# Tuning a minibinder against a gamma-glutamylcyclotransferase family protein

The surface this binder covers is a patchwork of loops and short helices, where aromatic side chains lie beside charged ones. It belongs to a gamma-glutamylcyclotransferase family protein from Burkholderiales. All structures and binding effects here are computational predictions, not measurements.

Target: MRARSSGIAAWPKASTSRRNDAARCAAHRDHDMRDLLFVYGTLKQGFFNHHVNRGERVPGEFITRQRFPLVLISPRYLPWLVNAPGEGEHVVGELYRVDDDMLRAMDELERVGEAGWYERVGISVRALDDDEPEPLACHVYLGSRWRAEAEGIRLGPLPEYTRSHAELFLRSGPLTLG

Starting binder: MSEEDEAFQLLGILNNVLYYAEEIGLTEEQEEEIKEIVRKILKGEDLRKLEEFKEFIEILYEIMKEFWKKRGFRQ

Predicted structure:
Amino acid sequence: MRARSSGIAAWPKASTSRRNDAARCAAHRDHDMRDLLFVYGTLKQGFFNHHVNRGERVPGEFITRQRFPLVLISPRYLPWLVNAPGEGEHVVGELYRVDDDMLRAMDELERVGEAGWYERVGISVRALDDDEPEPLACHVYLGSRWRAEAEGIRLGPLPEYTRSHAELFLRSGPLTLG
Amino acid sequence: MSEEDEAFQLLGILNNVLYYAEEIGLTEEQEEEIKEIVRKILKGEDLRKLEEFKEFIEILYEIMKEFWKKRGFRQ
Repeated sequence: MRARSSGIAAWPKASTSRRNDAARCAAHRDHDMRDLLFVYGTLKQGFFNHHVNRGERVPGEFITRQRFPLVLISPRYLPWLVNAPGEGEHVVGELYRVDDDMLRAMDELERVGEAGWYERVGISVRALDDDEPEPLACHVYLGSRWRAEAEGIRLGPLPEYTRSHAELFLRSGPLTLG
Repeated sequence: MSEEDEAFQLLGILNNVLYYAEEIGLTEEQEEEIKEIVRKILKGEDLRKLEEFKEFIEILYEIMKEFWKKRGFRQ
């Protein structure tokens, strides 16, 4: 598969072209985006894992109506939103329109249902830039407290995962060679 | 998305691949290739216009997506 010869690295060919199923009408796909997903960490626009987020962003920033502890865990300062409602801060993030297929794919990536991994729950958020914001119901992935503690909490609770926090990820990895 | 945001996201992806390189199974040559790309980006070279660079980044995206499916994703 991958070559191990000196001097020339071999990489697999890109095979990400998505086949369009002619049986699926584009108009029907657009009508299936009925759920909202709140993201607070690396899935946000401009952050490391945004490429796996196939949702359509709702303009603006949103904040959780309940408090949750947003912490950065060891070793890489990655964000973990702890399932401990009422603790921590109101968390700022982004909201995305998603369909059932994306939620299933995200559940797989988050290993929902496995002990110590994420749970997908319903929460309420509101827009930051609205004088009279109505609450919006949305999905969010929350992680267990015991897993965050077992990994090691390095920072938080925080009200927002920012670019400066993401730079801690960069400084904790091989790129700190420079 | 701004050019600054794109560059930051690219550095994050490259760093992620390097951090998990052993677990992913990258060769030493593959790791060094990624490090050299990082050095060029940090020196201010704009690699985004090269088609081979675009193709390479898509390969890394797929590698990381498959890796996260097995290991578990952290938001």

The 75-residue binder lays its first helix across the target's Phe47, Phe48, Arg76 and Leu170, while its second and third helices gather around the target's Trp11. Each variant is compared with the working design, the best so far.

## Tyrosine 19 to arginine

Does the variant with tyrosine 19 changed to arginine hold the target more tightly?

Result: Seemingly not; its predicted grip loosens. In the first helix, Tyr19 rests against the target's Arg76 and Pro174. With arginine, no reliable bound arrangement emerges. Losing the ring and placing two positive charges together may both hurt.

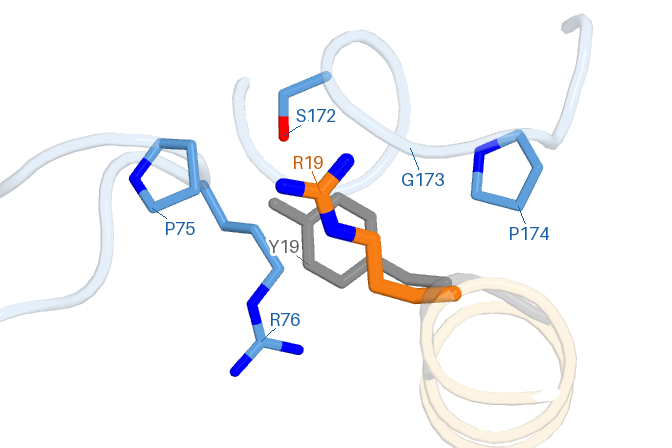
Tyrosine 19 to arginine near the target's Arg76 and Pro174, with the old side chain gray, the new one orange and target residues blue. Throughout, dashed lines are the polar contacts of just the one model drawn; the description keeps to bonds found in a majority of the models.

## Glycine 12 to glutamine

Can changing glycine 12 to glutamine raise binding?

Result: It can, and the predicted gain is large. Gly12, in the first helix, only grazes the target. Glutamine lies against the target's Phe47, Phe48 and Leu170 and hydrogen-bonds to the backbone of Gly46 and Phe48. It probably fills a gap while satisfying backbone polar groups. The mutation joins the working design.

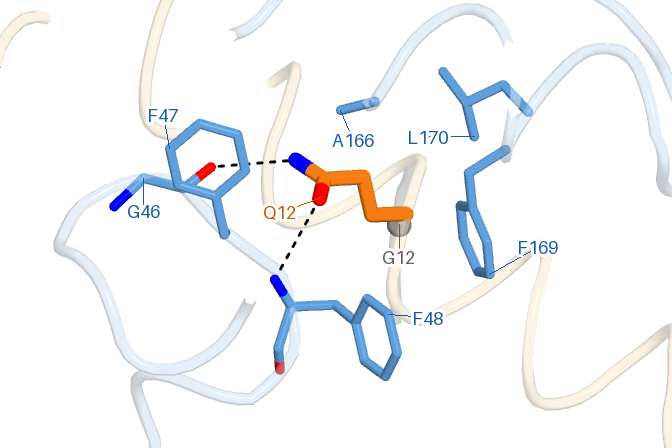
Glycine 12 to glutamine among the target's Gly46, Phe47, Phe48 and Leu170.

## Tryptophan 68 to arginine

What would you expect from changing tryptophan 68 to arginine?

Result: Expect stronger binding, probably. Trp68, in the third helix, hardly reaches the target's Leu109, whereas arginine hydrogen-bonds to its Asn49. A flexible polar side chain seems more useful here than an idle ring. The binder's Glu4 also gains a salt bridge to the target's Arg163. Arg68 is carried forward.

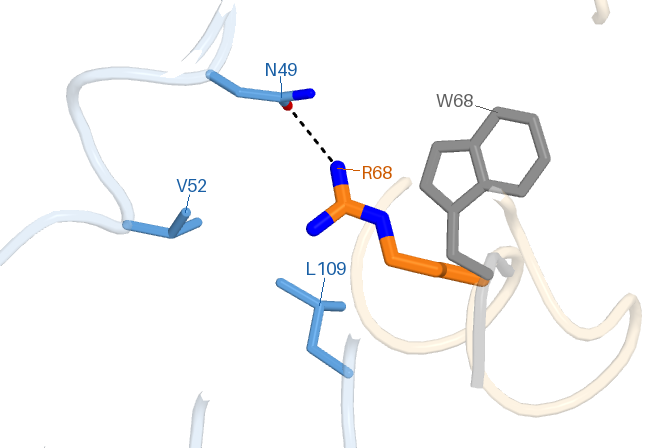
Tryptophan 68 to arginine beside the target's Asn49 and Leu109.

## Glutamine 9 to tyrosine

What happens to binding when glutamine 9 becomes tyrosine?

Result: Predicted binding deteriorates. Both side chains reach from the first helix to the target's Gly46 and Phe47. Tyrosine also touches Phe48, but gives up a hydrogen bond to the Phe47 backbone, and the binder's Glu4 loses its salt bridge. The extra packing apparently cannot compensate.

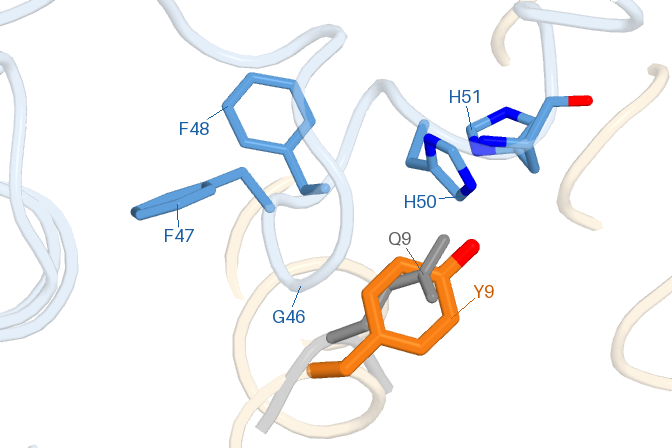
Glutamine 9 to tyrosine beside the target's Gly46, Phe47 and Phe48.

## Isoleucine 13 to phenylalanine, leucine 47 to methionine, lysine 54 to glutamate

What would you anticipate from these three mutations together?

Result: A predicted improvement, and all three are kept. The binder shifts, and position 13 in its first helix trades contact with the target's Phe48 for His51, a plausible partner for an aromatic ring. Binder positions 47 and 54 make no lasting contact before or after. No single mutation can take the credit.

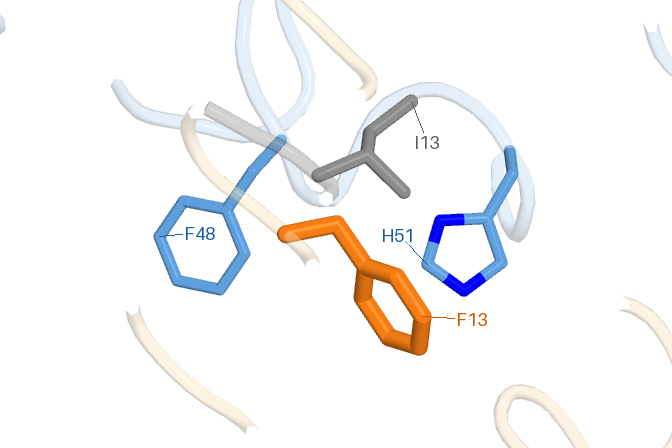
Isoleucine 13 to phenylalanine near the target's Phe48 and His51.

## Glutamine 12 to phenylalanine, leucine 50 to phenylalanine

True or false: would placing phenylalanine at both 12 and 50 outperform the working design?

Result: False; it is predicted to underperform badly. The model finds no convincing placement for this binder. Phenylalanine cannot make Gln12's side-chain hydrogen bonds, which may explain the drop. The loop residue Leu50 only brushed the target's Trp11, but its replacement could also contribute.

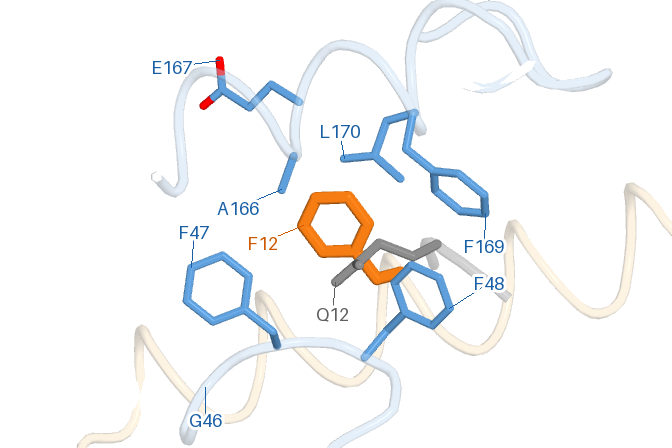
Glutamine 12 to phenylalanine near the target's Gly46, Phe48 and Leu170.

## Leucine 11 to asparagine, arginine 74 to lysine

Does this pair of mutations tighten the binder's hold?

Result: Seemingly not; the predicted grip loosens sharply. How the variant would sit is uncertain. Leu11, in the first helix, contacted the target's Leu170, while Arg74, in the tail, skimmed its Trp117 and Glu151. Putting a polar group into a greasy contact is the likelier culprit, though neither mutation is tested alone.

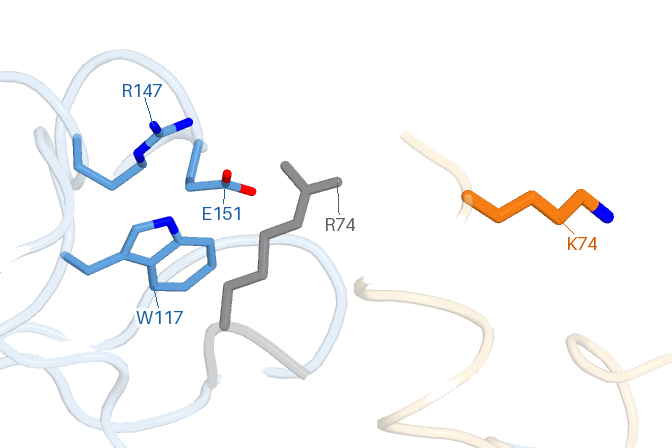
Arginine 74 to lysine near the target's Trp117 and Glu151, with the variant laid onto the earlier design's pose.

## Asparagine 16 to tryptophan, glutamate 54 to lysine

Do tryptophan at 16 and lysine at 54 raise binding?

Result: They don't; they lower predicted binding. Like Asn16, tryptophan reaches from the first helix to the target's Phe48 and Phe169, but it lacks the hydrogen bond to Arg76, and the binder shifts. That lost bond may matter, although the charge reversal at binder position 54, away from steady contact, could too.

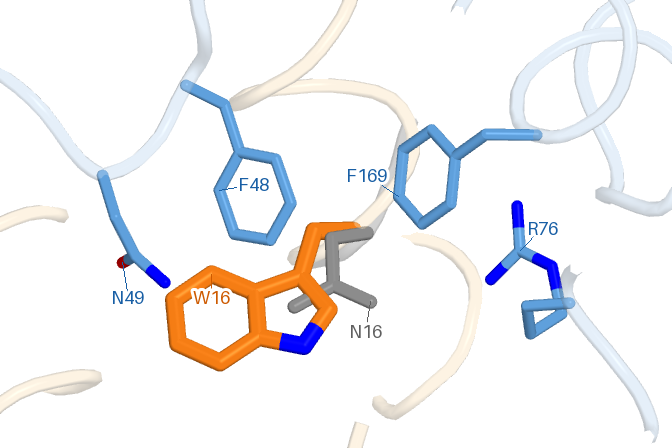
Asparagine 16 to tryptophan among the target's Phe48, Arg76 and Phe169.

## Aspartate 5 to glutamate, leucine 10 to isoleucine

What would you expect from these two conservative mutations in the first helix?

Result: Expect stronger binding, probably. The longer Glu5 settles against the target's Gly46, which aspartate scarcely reached. Ile10 gives up leucine's contact with the target's Trp11, but the binder shifts and its Leu26 and Gln30 engage that ring. This reseating may explain the gain. Both mutations enter the working design.

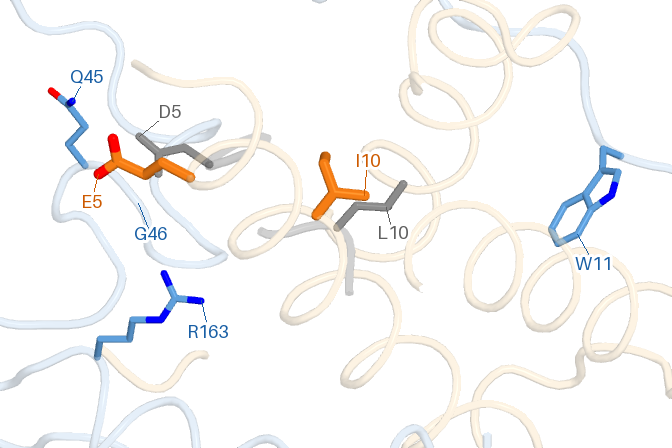
Aspartate 5 to glutamate and leucine 10 to isoleucine, with the target's Trp11, Gly46 and Arg163.

## Arginine 74 to tyrosine

What happens when the binder's tail carries tyrosine in place of arginine 74?

Result: Predicted binding stays about level. Arginine touches the target's Trp117. Tyrosine adds Ile73, Leu78 and Trp80, plus a hydrogen bond to Glu151. These contacts do not explain the tie, though a flexible tail may gain little from them. Arg74 stays.

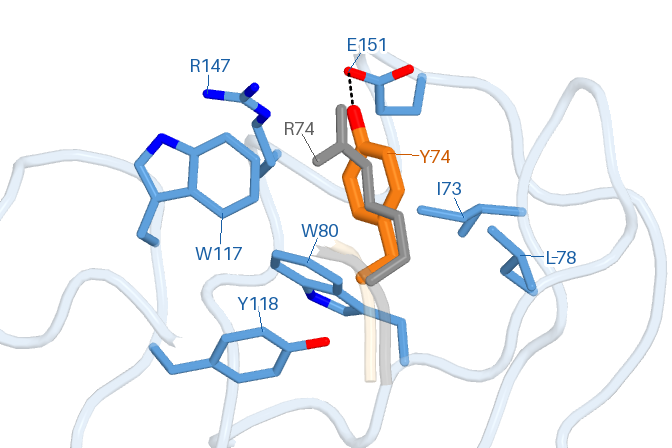
Arginine 74 to tyrosine among the target's Leu78, Trp80, Trp117 and Glu151.

## Glutamine 12 to asparagine, tyrosine 19 to aspartate, arginine 74 to asparagine

What outcome would you anticipate from these three smaller side chains?

Result: A steep predicted decline. Asn12 loses glutamine's hydrogen bonds to the target backbone, perhaps because it is too short. Asp19 trades ring packing for a salt bridge with the target's Arg76, and the binder's Asn15 loses its hydrogen bonds. Asn74 leaves the target's Trp117 and makes backbone hydrogen bonds with Thr42 and Asn49. The blame cannot be apportioned.

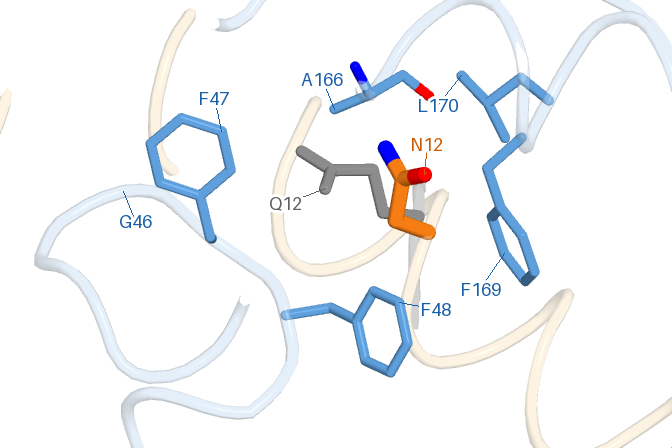
Glutamine 12 to asparagine near the target's Gly46, Phe48 and Leu170.

## Leucine 18 to methionine

True or false: would changing leucine 18 to methionine outperform the working design?

Result: False; the two are predicted roughly to tie. This first-helix position swaps the target's Pro174 for Leu175. As the binder shifts, it gains contact with the target's Leu170 and loses some around Trp11, changes that may cancel. Leu18 stays.

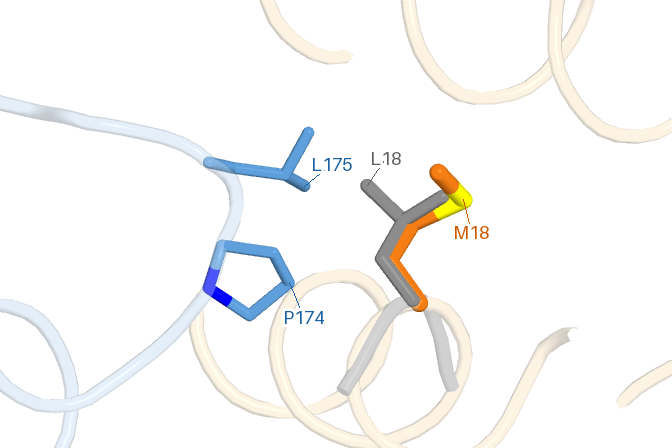
Leucine 18 to methionine beside the target's Pro174 and Leu175.

## Tyrosine 61 to glutamine, glutamine 75 to phenylalanine

Does the variant with glutamine at 61 and phenylalanine at 75 hold on more tightly?

Result: Seemingly not; its predicted grip stays similar. In the third helix, Gln61 preserves tyrosine's contact with the target's His51. The terminal residue, previously unengaged, gains a backbone hydrogen bond with the target's Asn49, without evident benefit. Neither mutation is kept.

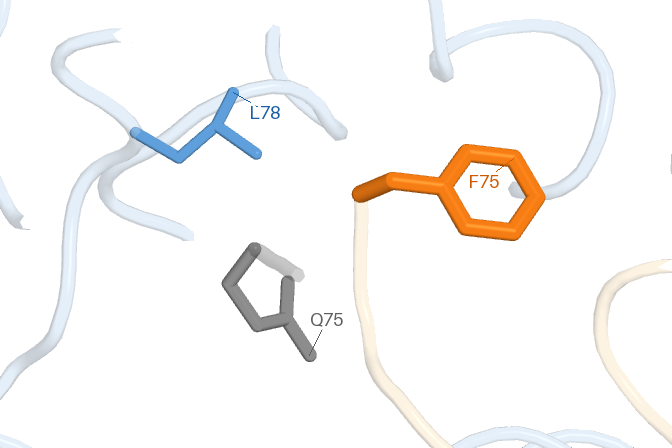
Glutamine 75 to phenylalanine near the target's Leu78, with the old binder laid onto the new pose.

## Glutamine 9 to tyrosine

Does tyrosine at 9 raise binding in the present working design?

Result: It doesn't; it greatly lowers predicted binding. Gln9 now hydrogen-bonds to the backbone of the target's Gly46. Tyrosine forfeits that bond, although it reaches Phe48 and hydrogen-bonds to His51. Both attempts suggest that this loop prefers a slender backbone partner to a bulky ring.

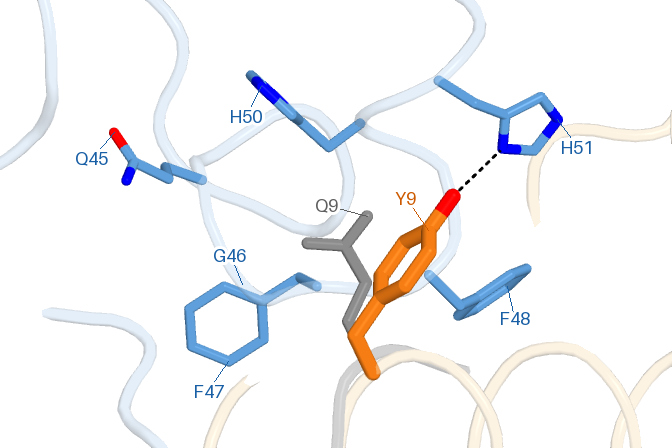
Glutamine 9 to tyrosine near the target's Gly46, Phe48 and His51.

## Glutamine 12 to methionine, tyrosine 61 to glutamine, glutamine 75 to methionine

What would you expect from methionine at 12 and 75 with glutamine at 61?

Result: Expect much weaker binding, likely. Met12 extends its packing to the target's Ala166 and Phe169 but loses glutamine's hydrogen bonds. Gln61 still meets the target's His51, and Met75 just grazes Asn49. Since an earlier variant tolerated changes at 61 and 75, suspicion falls on position 12.

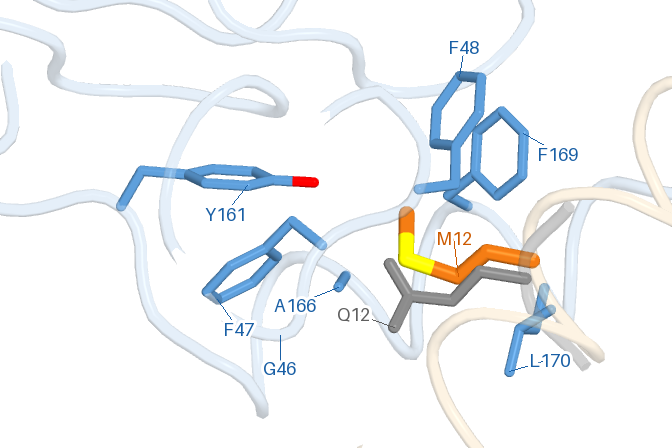
Glutamine 12 to methionine among the target's Phe48, Ala166, Phe169 and Leu170.

## The overall best design

The best design carries Glu5, Ile10, Gln12, Phe13, Met47, Glu54 and Arg68. It is predicted to bind far better than the starting binder, with a confidently modelled interface.

Final binder: MSEEEEAFQILQFLNNVLYYAEEIGLTEEQEEEIKEIVRKILKGEDMRKLEEFEEFIEILYEIMKEFRKKRGFRQ

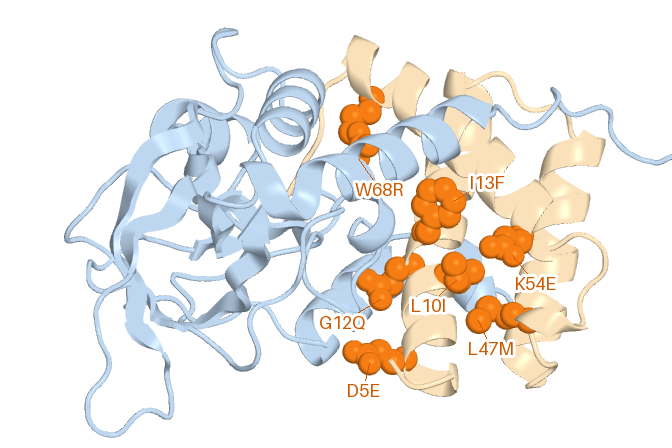
The final complex, with the target pale blue, the binder pale orange and side chains that differ from the start as orange spheres.

## What this target wants

The predictions favor a first helix that meets the backbone of the target's Gly46–Phe48 loop with glutamines at binder positions 9 and 12. Gln12 brings the clearest gain, apparently by combining reach with hydrogen bonding. They also favor Tyr19 against the target's Arg76 and Pro174, and Arg68 reaching its Asn49. Evidence from combined mutations supports, less firmly, nonpolar Leu11, aromatic Phe13 and small, polar Asn16.

The binder's Phe8 lies against the target's Leu170, and its Ile34, Phe56, Ile59, Leu60 and Ile63 cradle the target's Trp11, though none of these positions is varied. Binder positions 18, 61, 74 and 75 appear more forgiving.

The predictions argue against arginine at 19 and against trading hydrogen bonds at 9, 12 or 16 for bulkier or greasier side chains. More contact alone does not ensure better predicted binding.